A phenylalanine, one of an adjacent pair in a loop near the start of the target chain, was the most distinctive residue of the site we are going to look at. The target was a YgiT-type zinc finger domain protein from Oscillospiraceae, and the binder was a nanobody. Nothing here was measured: structures and outcomes alike were predicted.

Here is the target: MGCFFCKGTLKNSFTNHVVNLQNCIIIIKNVPCEECTQCGETFYSDDVAEQLEEIVNKFKKMVRDVAIFDYANMVA

And here is the starting nanobody: QVKLEESGGGSVQAGGSLRLSCAASGHVSSNASMGWFRQVPGKEREGVARIRRIDGDTWYADSVRDRFTISQDNAKNTVYLQMNSLKLEDTAIYYCTLRDPLGGKYGEDDYVWGQGTQVTVSS

Predicted structure:
């Protein structure tokens, strides 16, 4: 599978996901992704994207300022 | 829904410069990338440059490296493409794009697309 933007090769990688909400910032570290080796674009799998949304939805009303989570610690 | 509004296209002589602008309306994710594709009629769209909102990381196609510079003004949700030393082969329709990695797709549908702005380089 190649990168649509630059046609480079994808590799497995990790990235930090930042959600900037009205009342808080949620940072989820070490999220598994694919990354283009040429242009650096990142892609989440459907399962990871769904998990990220669940984490954010769970904590968006509980966090006042900033929260930092490690992705592996948040998955069941 | 995010919408993109492009400006700055036009005609210029070879060796000249143009600056494209693209403003996003609505909420733009911190994880998103913005950038440009270009398309010569009858050919496939090609990626030109992109900048990642969260860390400012940039990438350029080899054909434009060292001539084009992408930059961002996050307070205005706007990105700029400074195009210097323009060549005849830079003539194309330039499409501003925005992509959020949460989309989970690898194709054209993973992007939000502007309507395109014509850049024409003449001798």
């Amino acid at each position: 599978m190649g990168c649509f933007f630059c046609k480079g090769t994808l590799k497995n990688s990790f990235t930090n996901h930042v959600v900037n909400l009205q009342n808080c910032i949620i940072i989820i570290k070490n999220v598994p992704c694919e990354e283009c080796t040429q242009c650096g674009e990142t892609f989440y799998s459907d399962d990871v994207a769904e998990q990220l949304e669940e984490i954010v939805n769970k904590f968006k009303k509980m966090v006042r300022d900033v929260a930092i989570f490690d992705y592996a610690n948040m998955v069941a | 829904q995010v919408k993109l509004e492009e400006s700055g296209g036009g005609s210029v002589q070879a060796g000249g410069s143009l600056r494209l602008s693209c403003a996003a309306s609505g909420h733009v994710s911190s994880n998103a990338s913005m950038g440009w594709f270009r398309q010569v009629p009858g050919k496939e769209r090609e990626g030109v440059a992109r900048i990642r909102r969260i860390d400012g990381d940039t990438w350029y196609a080899d054909s434009v490296r060292d001539r084009f510079t992408i930059s961002q003004d996050n307070a205005k949700n706007t990105v700029y493409l400074q195009m210097n030393s323009l060549k005849l082969e830079d003539t194309a329709i330039y499409y501003c794009t925005l992509r959020d990695p949460l989309g989970g797709k690898y194709g054209e549908d993973d992007y939000v697309w502007g309507q395109g702005t014509q850049v024409t380089v003449s001798s």

Numbering runs sequentially along each chain, without an antibody scheme. That phenylalanine, the target's F5, lay against the binder's F37, R50 and W59. The binder's CDR1 met the target's H17 and V18, while CDR3 spread across the target's F43 and Y44 toward a helix. In each round, a script mutated the parent sequence, meaning the best binder so far.

## Round 1

All told, the P101→M/G104→I/E108→M variant was predicted to bind more weakly. In the parent, P101 rested on the target's Y44, G104 grazed its Y44 and D46, and E108 lay against its F4. The variant could not be placed reliably, so there were no new contacts to explain the loss.

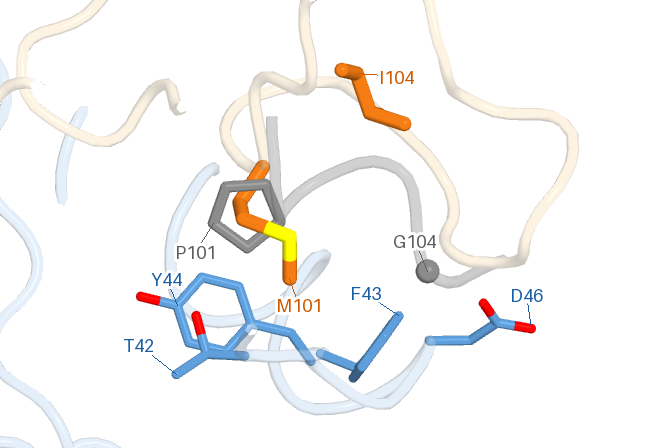
P101→M/G104→I, laid onto the parent's pose near the target's F43, Y44 and D46, with old side chains gray, new ones orange and target residues blue. Dashes in these pictures mark polar contacts in a single prediction; a bond that most other predictions lack is treated as absent in the text.

## Round 2

Next came R52→K/G107→S, which improved predicted affinity. Lysine kept arginine's hydrogen bond to the target's G40 backbone, and serine, like glycine, only brushed the target's F4. The binder's P101 gained a backbone hydrogen bond with the target's Y44, perhaps because CDR3 settled differently. Neither mutation could be credited alone, and both entered the parent sequence.

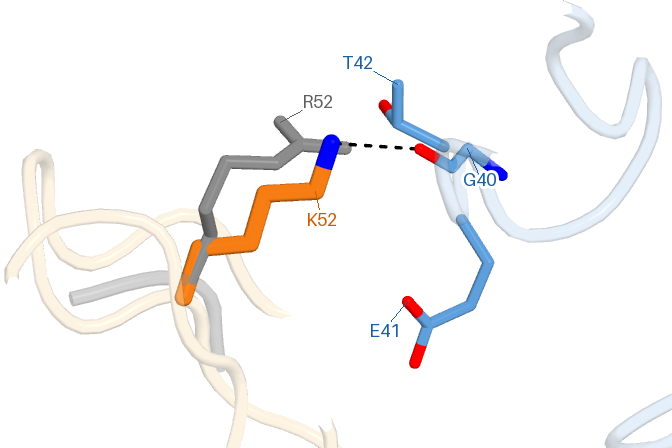
R52→K beside the target's G40, E41 and T42.

## Round 3

The K52→N/R99→M/E108→A variant was expected to bind far less avidly than the parent sequence. The shorter asparagine lost the bond to the target's G40. R99 had formed a salt bridge with the target's E41, bonded to its T42 backbone and touched its F43; methionine merely leaned on the target's F5 and E41. Alanine still met the target's F4, but the binder's G47 lost its backbone bond with F5. The missing polar contacts plausibly added up.

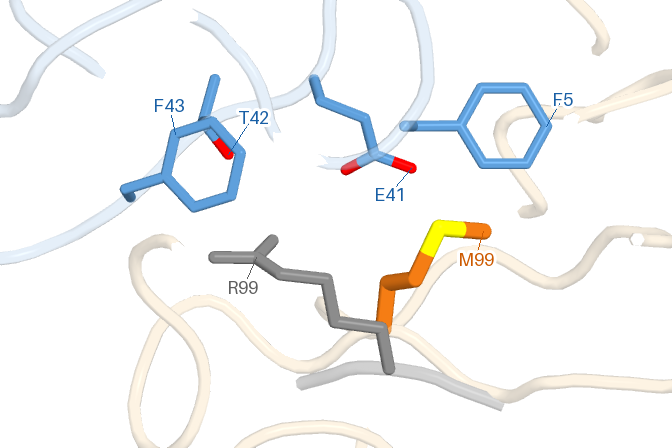
R99→M among the target's F5, E41, T42 and F43.

## Round 4

Per the model, binding after D57→S/R99→H moved neither up nor down, and the parent stayed. Position 57 had no lasting target contact in either form. Histidine gave up the links to the target's E41 and T42 but stayed against its F43, suggesting that the salt bridge was dispensable.

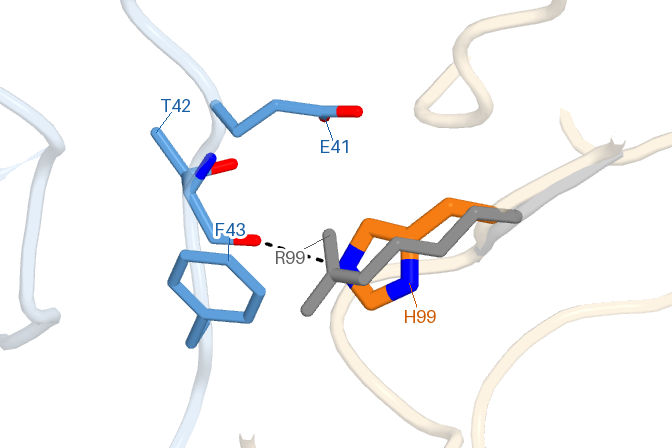
R99→H beside the target's E41, T42 and F43.

## Round 5

Introduced into this binder, N31→S/R99→L was a large setback for predicted binding. Serine kept the hydrogen bonds to the target's H17 and V18 but lost asparagine's packing against them. Leucine touched the target's E41 and F43 without arginine's polar bonds. Like methionine earlier, it may have been a poor, greasy neighbor for a carboxylate.

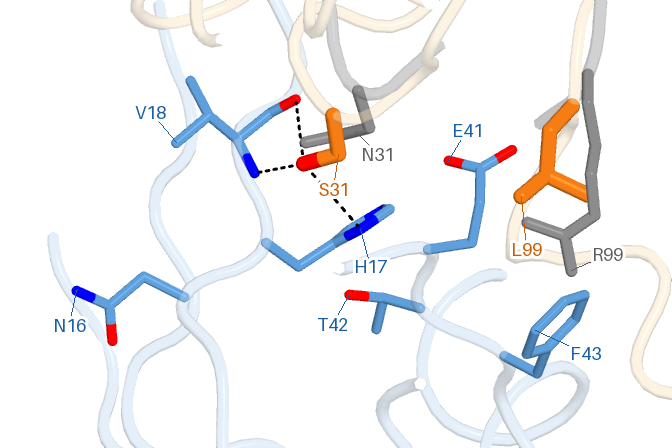
N31→S/R99→L with the target's H17, V18, E41 and F43.

## Round 6

For S30→L/G103→S/D110→G, computed affinity went up, and this became the parent sequence. Leucine traded a hydrogen bond to the target's N20 for glancing contact with its V18 and N20. Position 103 stayed uninvolved, and position 110 stopped grazing the target's F43. The binder also lost R99's salt bridge and P101's backbone bond, so the contacts did not explain the gain.

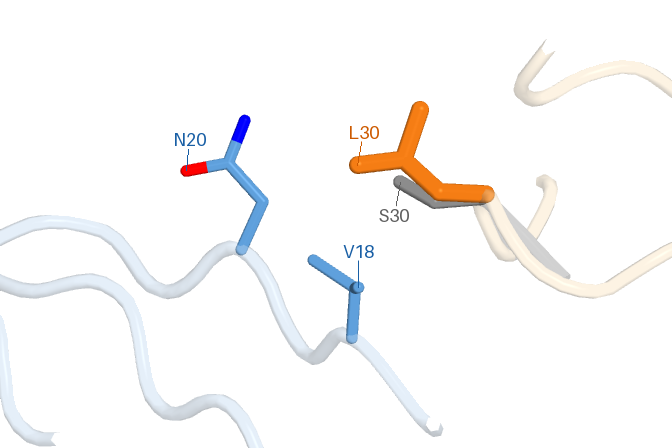
S30→L near the target's V18 and N20.

## Round 7

Taken together, G104→R/Y106→F gave weaker predicted binding. Arginine settled against the target's D46 and A49, which glycine had only skimmed. Phenylalanine kept much of tyrosine's packing but, lacking the hydroxyl, lost the hydrogen bond to the target's E34. That may have mattered, although the binder's L102 also slipped off the target's L52.

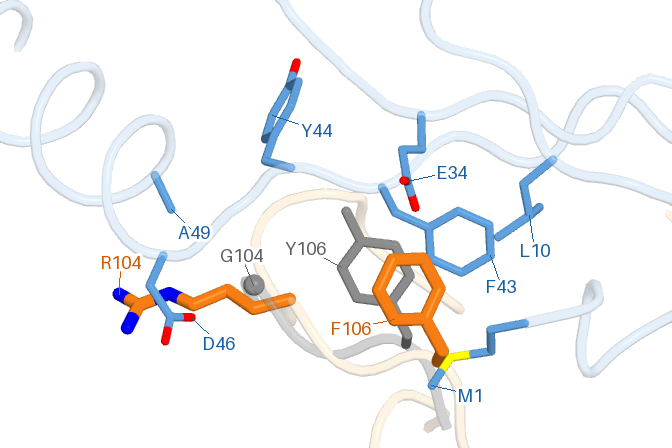
G104→R/Y106→F with the target's L10, E34, F43, D46 and A49.

## Round 8

The pair S33→T/G104→I weakened predicted affinity. Threonine, despite its hydroxyl, did not keep serine's hydrogen bond to the target's E41, while isoleucine made firmer contact than glycine with the target's D46. The binder's R99 salt bridge and P101 backbone bond returned without rescuing it. Possibly the branched side chains fitted awkwardly.

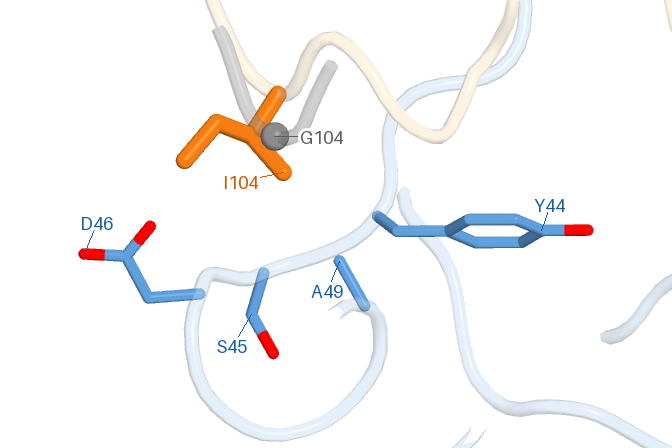
G104→I near the target's Y44, S45, D46 and A49.

## Round 9

The R99→E/G104→S/K105→F variant was expected to bind much less avidly than its parent. R99 had held the target's T42 backbone and F43, while the other two residues made only faint contact. No trustworthy pose emerged, so repulsion between the new glutamate and the target's E41 remained a guess.

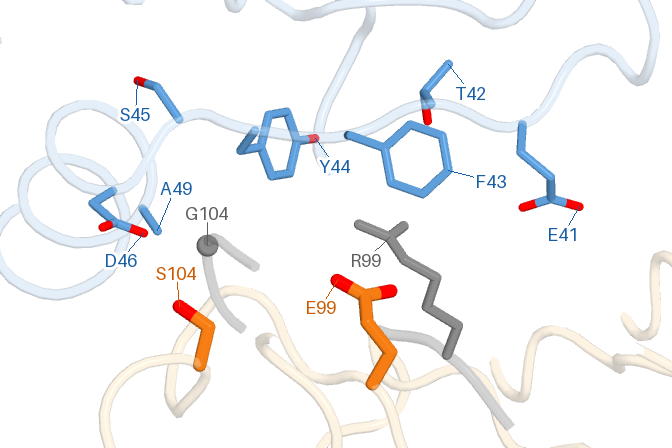
R99→E/G104→S with the target's E41 through D46 and A49.

## Round 10

After N31→S/S33→V/I54→L, modelled binding moved downward. Serine at 31 kept only the bond to the target's V18 backbone, and valine had no hydroxyl to offer the target's E41. Leucine covered V18 as isoleucine had. New bonds from the binder's H27 and V28 to the target's N20 apparently did not compensate.

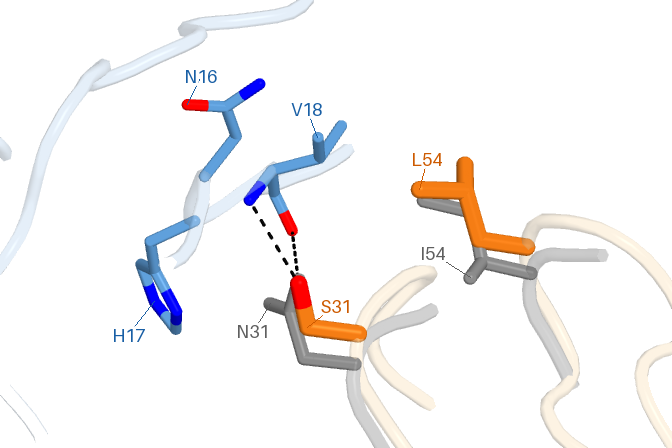
N31→S/I54→L beside the target's N16, H17 and V18.

## Round 11

In this binder, R50→V/K52→N/G104→N was a severe setback for predicted binding. R50 and K52 had donated hydrogen bonds to the target's backbone at C39 and G40. Both bonds vanished, as did the one from the binder's W59 to the target's Q38. Valine still touched the target's F5, and N104 gained a bond to its D46, but loosening CDR2 probably cost more.

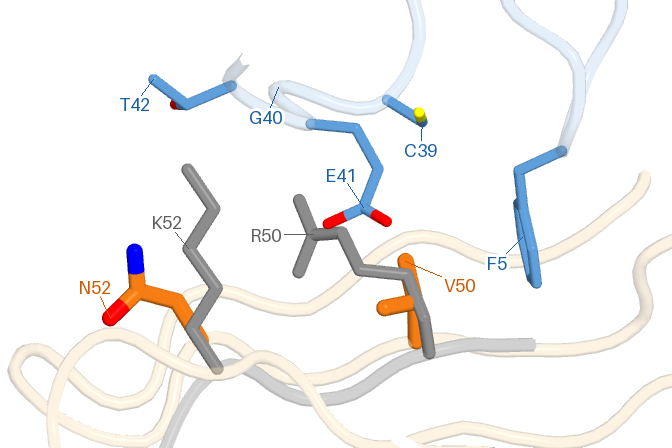
R50→V/K52→N with the target's F5, C39 and G40.

## Round 12

With N31→Y/L102→R/Y106→V, computed affinity fell sharply. N31 had gripped the target's H17 and V18, L102 had nestled between its H17, Y44 and helix, and Y106 had covered its L10, E34, F43 and Y44. The variant had no dependable pose, so added bulk, added charge and the missing ring at 106 were all possible culprits.

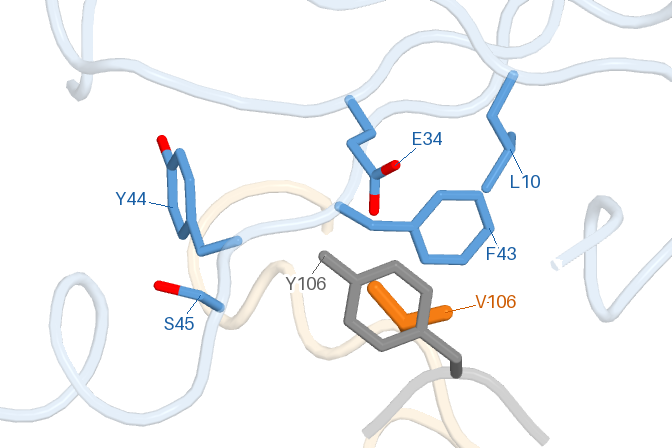
Y106→V near the target's L10, E34, F43 and Y44.

## Round 13

All told, the R99→H/S107→G variant was predicted to bind more strongly, and it became the parent sequence. Histidine kept the bond to the target's T42 backbone and the contact with its F43, and added packing against its E41. The restored glycine brushed the target's F4, as serine had. In the neutral round 4, histidine had lacked that backbone bond, so its value may have depended on the surrounding sequence.

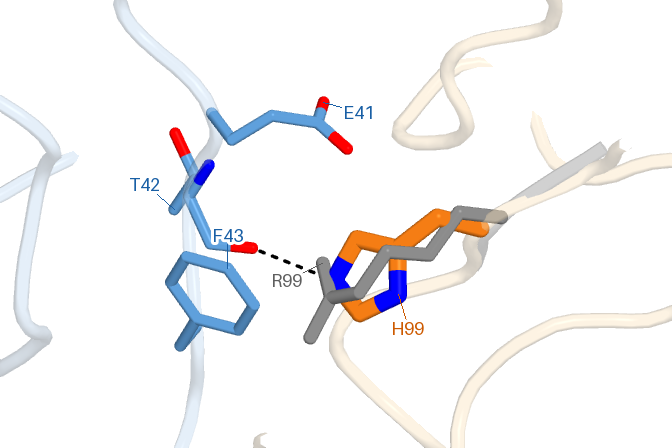
R99→H with the target's E41, T42 and F43.

## Round 14

Next, L30→F/S33→W/R50→N lowered predicted affinity. Phenylalanine firmed up contact with the target's N20, and tryptophan replaced serine's bond to the target's E41 with packing against G40 and E41. Asparagine bonded to E41 instead of the target's C39 backbone. The binder's K52 and W59 lost their bonds to the target backbone too, which the extra packing seemingly could not offset.

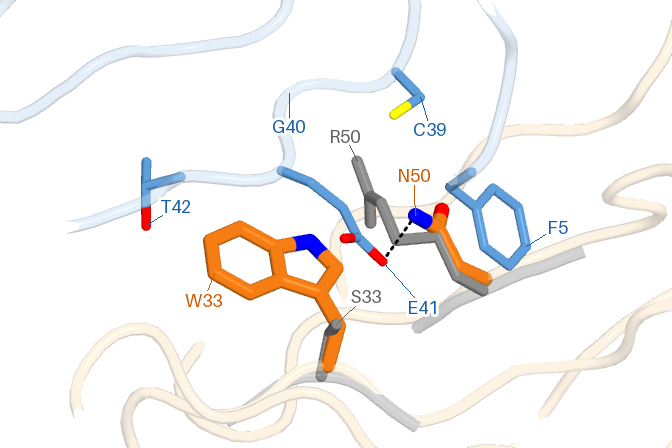
S33→W/R50→N among the target's F5, C39, G40 and E41.

## Round 15

The L30→V/L102→V/E108→W variant was expected to bind about as well as the parent, which was retained. V30 rested on the target's V18, which leucine had only grazed, and W108 met its F4 as glutamate had. V102 kept the target's H17, Y44 and A49, exchanging L52 for E53. These positions seemed to have some latitude.

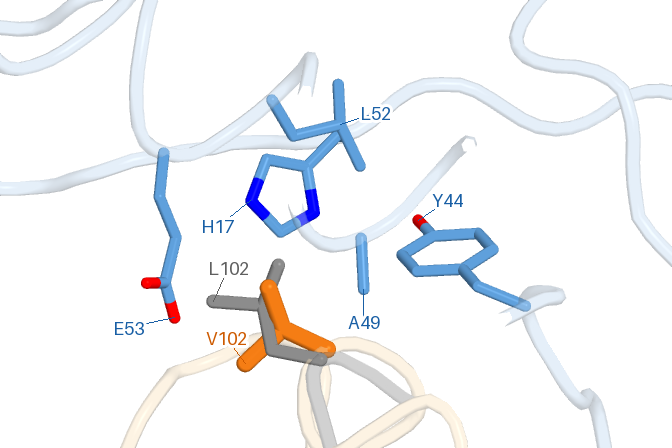
L102→V among the target's H17, Y44, A49, L52 and E53.

## Round 16

Per the model, binding after N31→V/W59→V moved steeply downward. V31 touched the target's H17 but made neither of asparagine's hydrogen bonds. The broad indole of W59 had covered the target's F5, C6, Q38 and C39 and bonded to the Q38 backbone; valine reached only C39. The binder's G47 also lost its backbone bond. Weakening two patches at once probably explained the size of the drop.

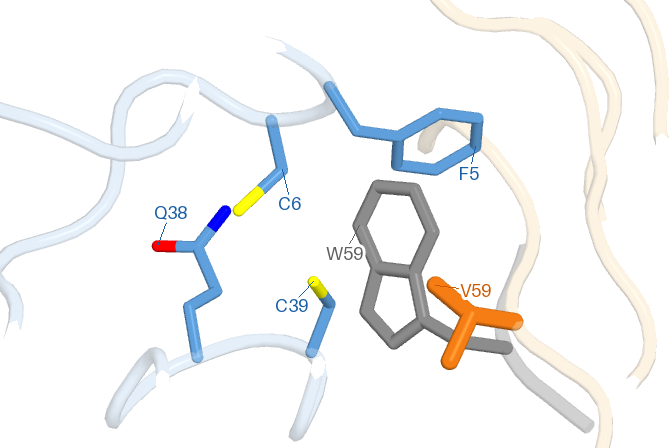
W59→V beside the target's F5, C6, Q38 and C39.

## Round 17

Introduced together, R50→M/H99→Y/L102→I dealt predicted binding a major setback. Methionine lost the bond to the target's C39. Tyrosine left the target's E41 to F43 stretch for its F4, and isoleucine left leucine's niche for the target's S45. The binder's E44, G47 and W59 lost polar contacts too, suggesting that the whole nanobody had shifted.

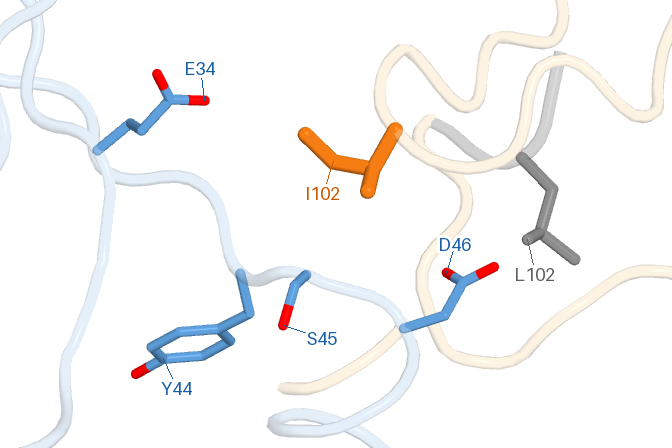
L102→I, with the parent laid onto the new pose, near the target's E34, Y44, S45 and D46.

## Round 18

For R50→M/L102→V, computed affinity stayed about level, and the parent was kept. Methionine lay against the target's F5, C39 and E41, perhaps making up for the hydrogen bonds lost at binder positions 50 and 59. Of leucine's partners, valine retained only the target's Y44. So R50→M alone was unlikely to explain the previous round.

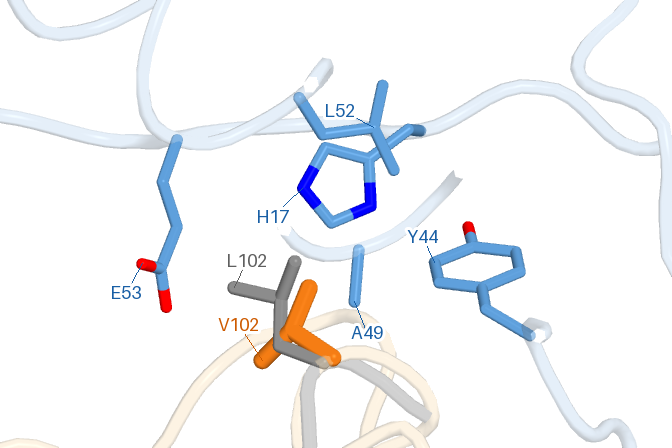
L102→V with the target's H17, Y44, A49, L52 and E53.

## Round 19

All told, the H99→R/L102→P variant was predicted to bind far more weakly. Arginine kept the contacts with the target's T42 and F43, and both it and the binder's R50 formed salt bridges with the target's E41. Proline held the target's H17 and Y44 but lost A49 and L52. Since earlier parents carried R99, and valine had been tolerated with less packing, proline's backbone constraint was the likelier cause.

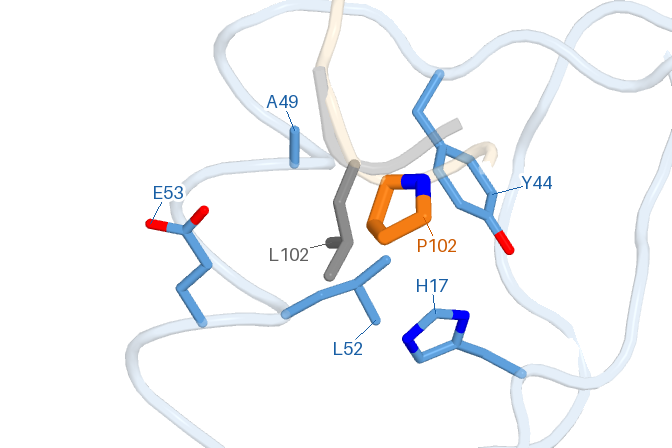
L102→P among the target's H17, Y44, A49, L52 and E53.

## What the predictions favored

The best design came from round 13 and was predicted to bind far better than the start. It carried S30→L/R52→K/R99→H/G103→S/D110→G, with position 107 back at glycine.

Here is its sequence: QVKLEESGGGSVQAGGSLRLSCAASGHVSLNASMGWFRQVPGKEREGVARIKRIDGDTWYADSVRDRFTISQDNAKNTVYLQMNSLKLEDTAIYYCTLHDPLSGKYGEDGYVWGQGTQVTVSS

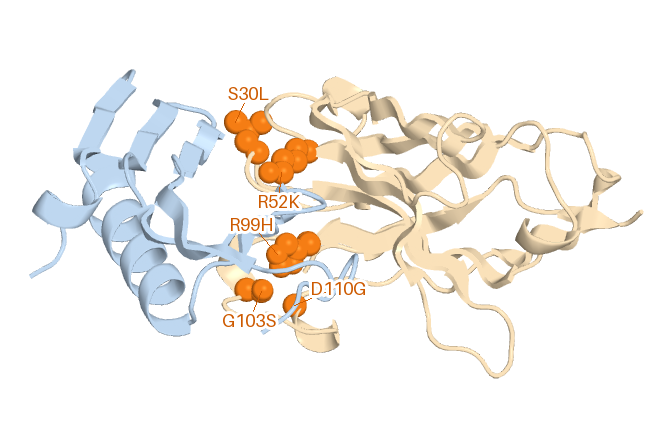
The whole final complex, with the target pale blue, the binder pale orange and side chains that differ from the start as orange spheres.

So what did this target want? Mutations always came in groups, so the preferences are inferences. The predictions favored an aromatic surface around the target's F4 and F5, supplied by the binder's F37, W59, Y111 and W113, with its E44 and G47 bonding to the same loop. They favored long hydrogen-bond donors at binder positions 50 and 52 for the target's C39 and G40 backbone, though methionine could serve at 50. In CDR1, they favored asparagine at 31 for the target's H17 and V18, and a small serine at 33 for its E41.

In CDR3, they favored histidine or arginine at 99, leucine or valine at 102 against the target's Y44, and tyrosine at 106, with its hydroxyl reaching the target's E34. Binder positions 30 and 108 looked more permissive. The predictions argued against aliphatic, acidic or tyrosine side chains at 99, proline at 102, and shrinking 52 to asparagine or 59 to valine. And an extra salt bridge to the target's E41 was no guarantee of better predicted binding.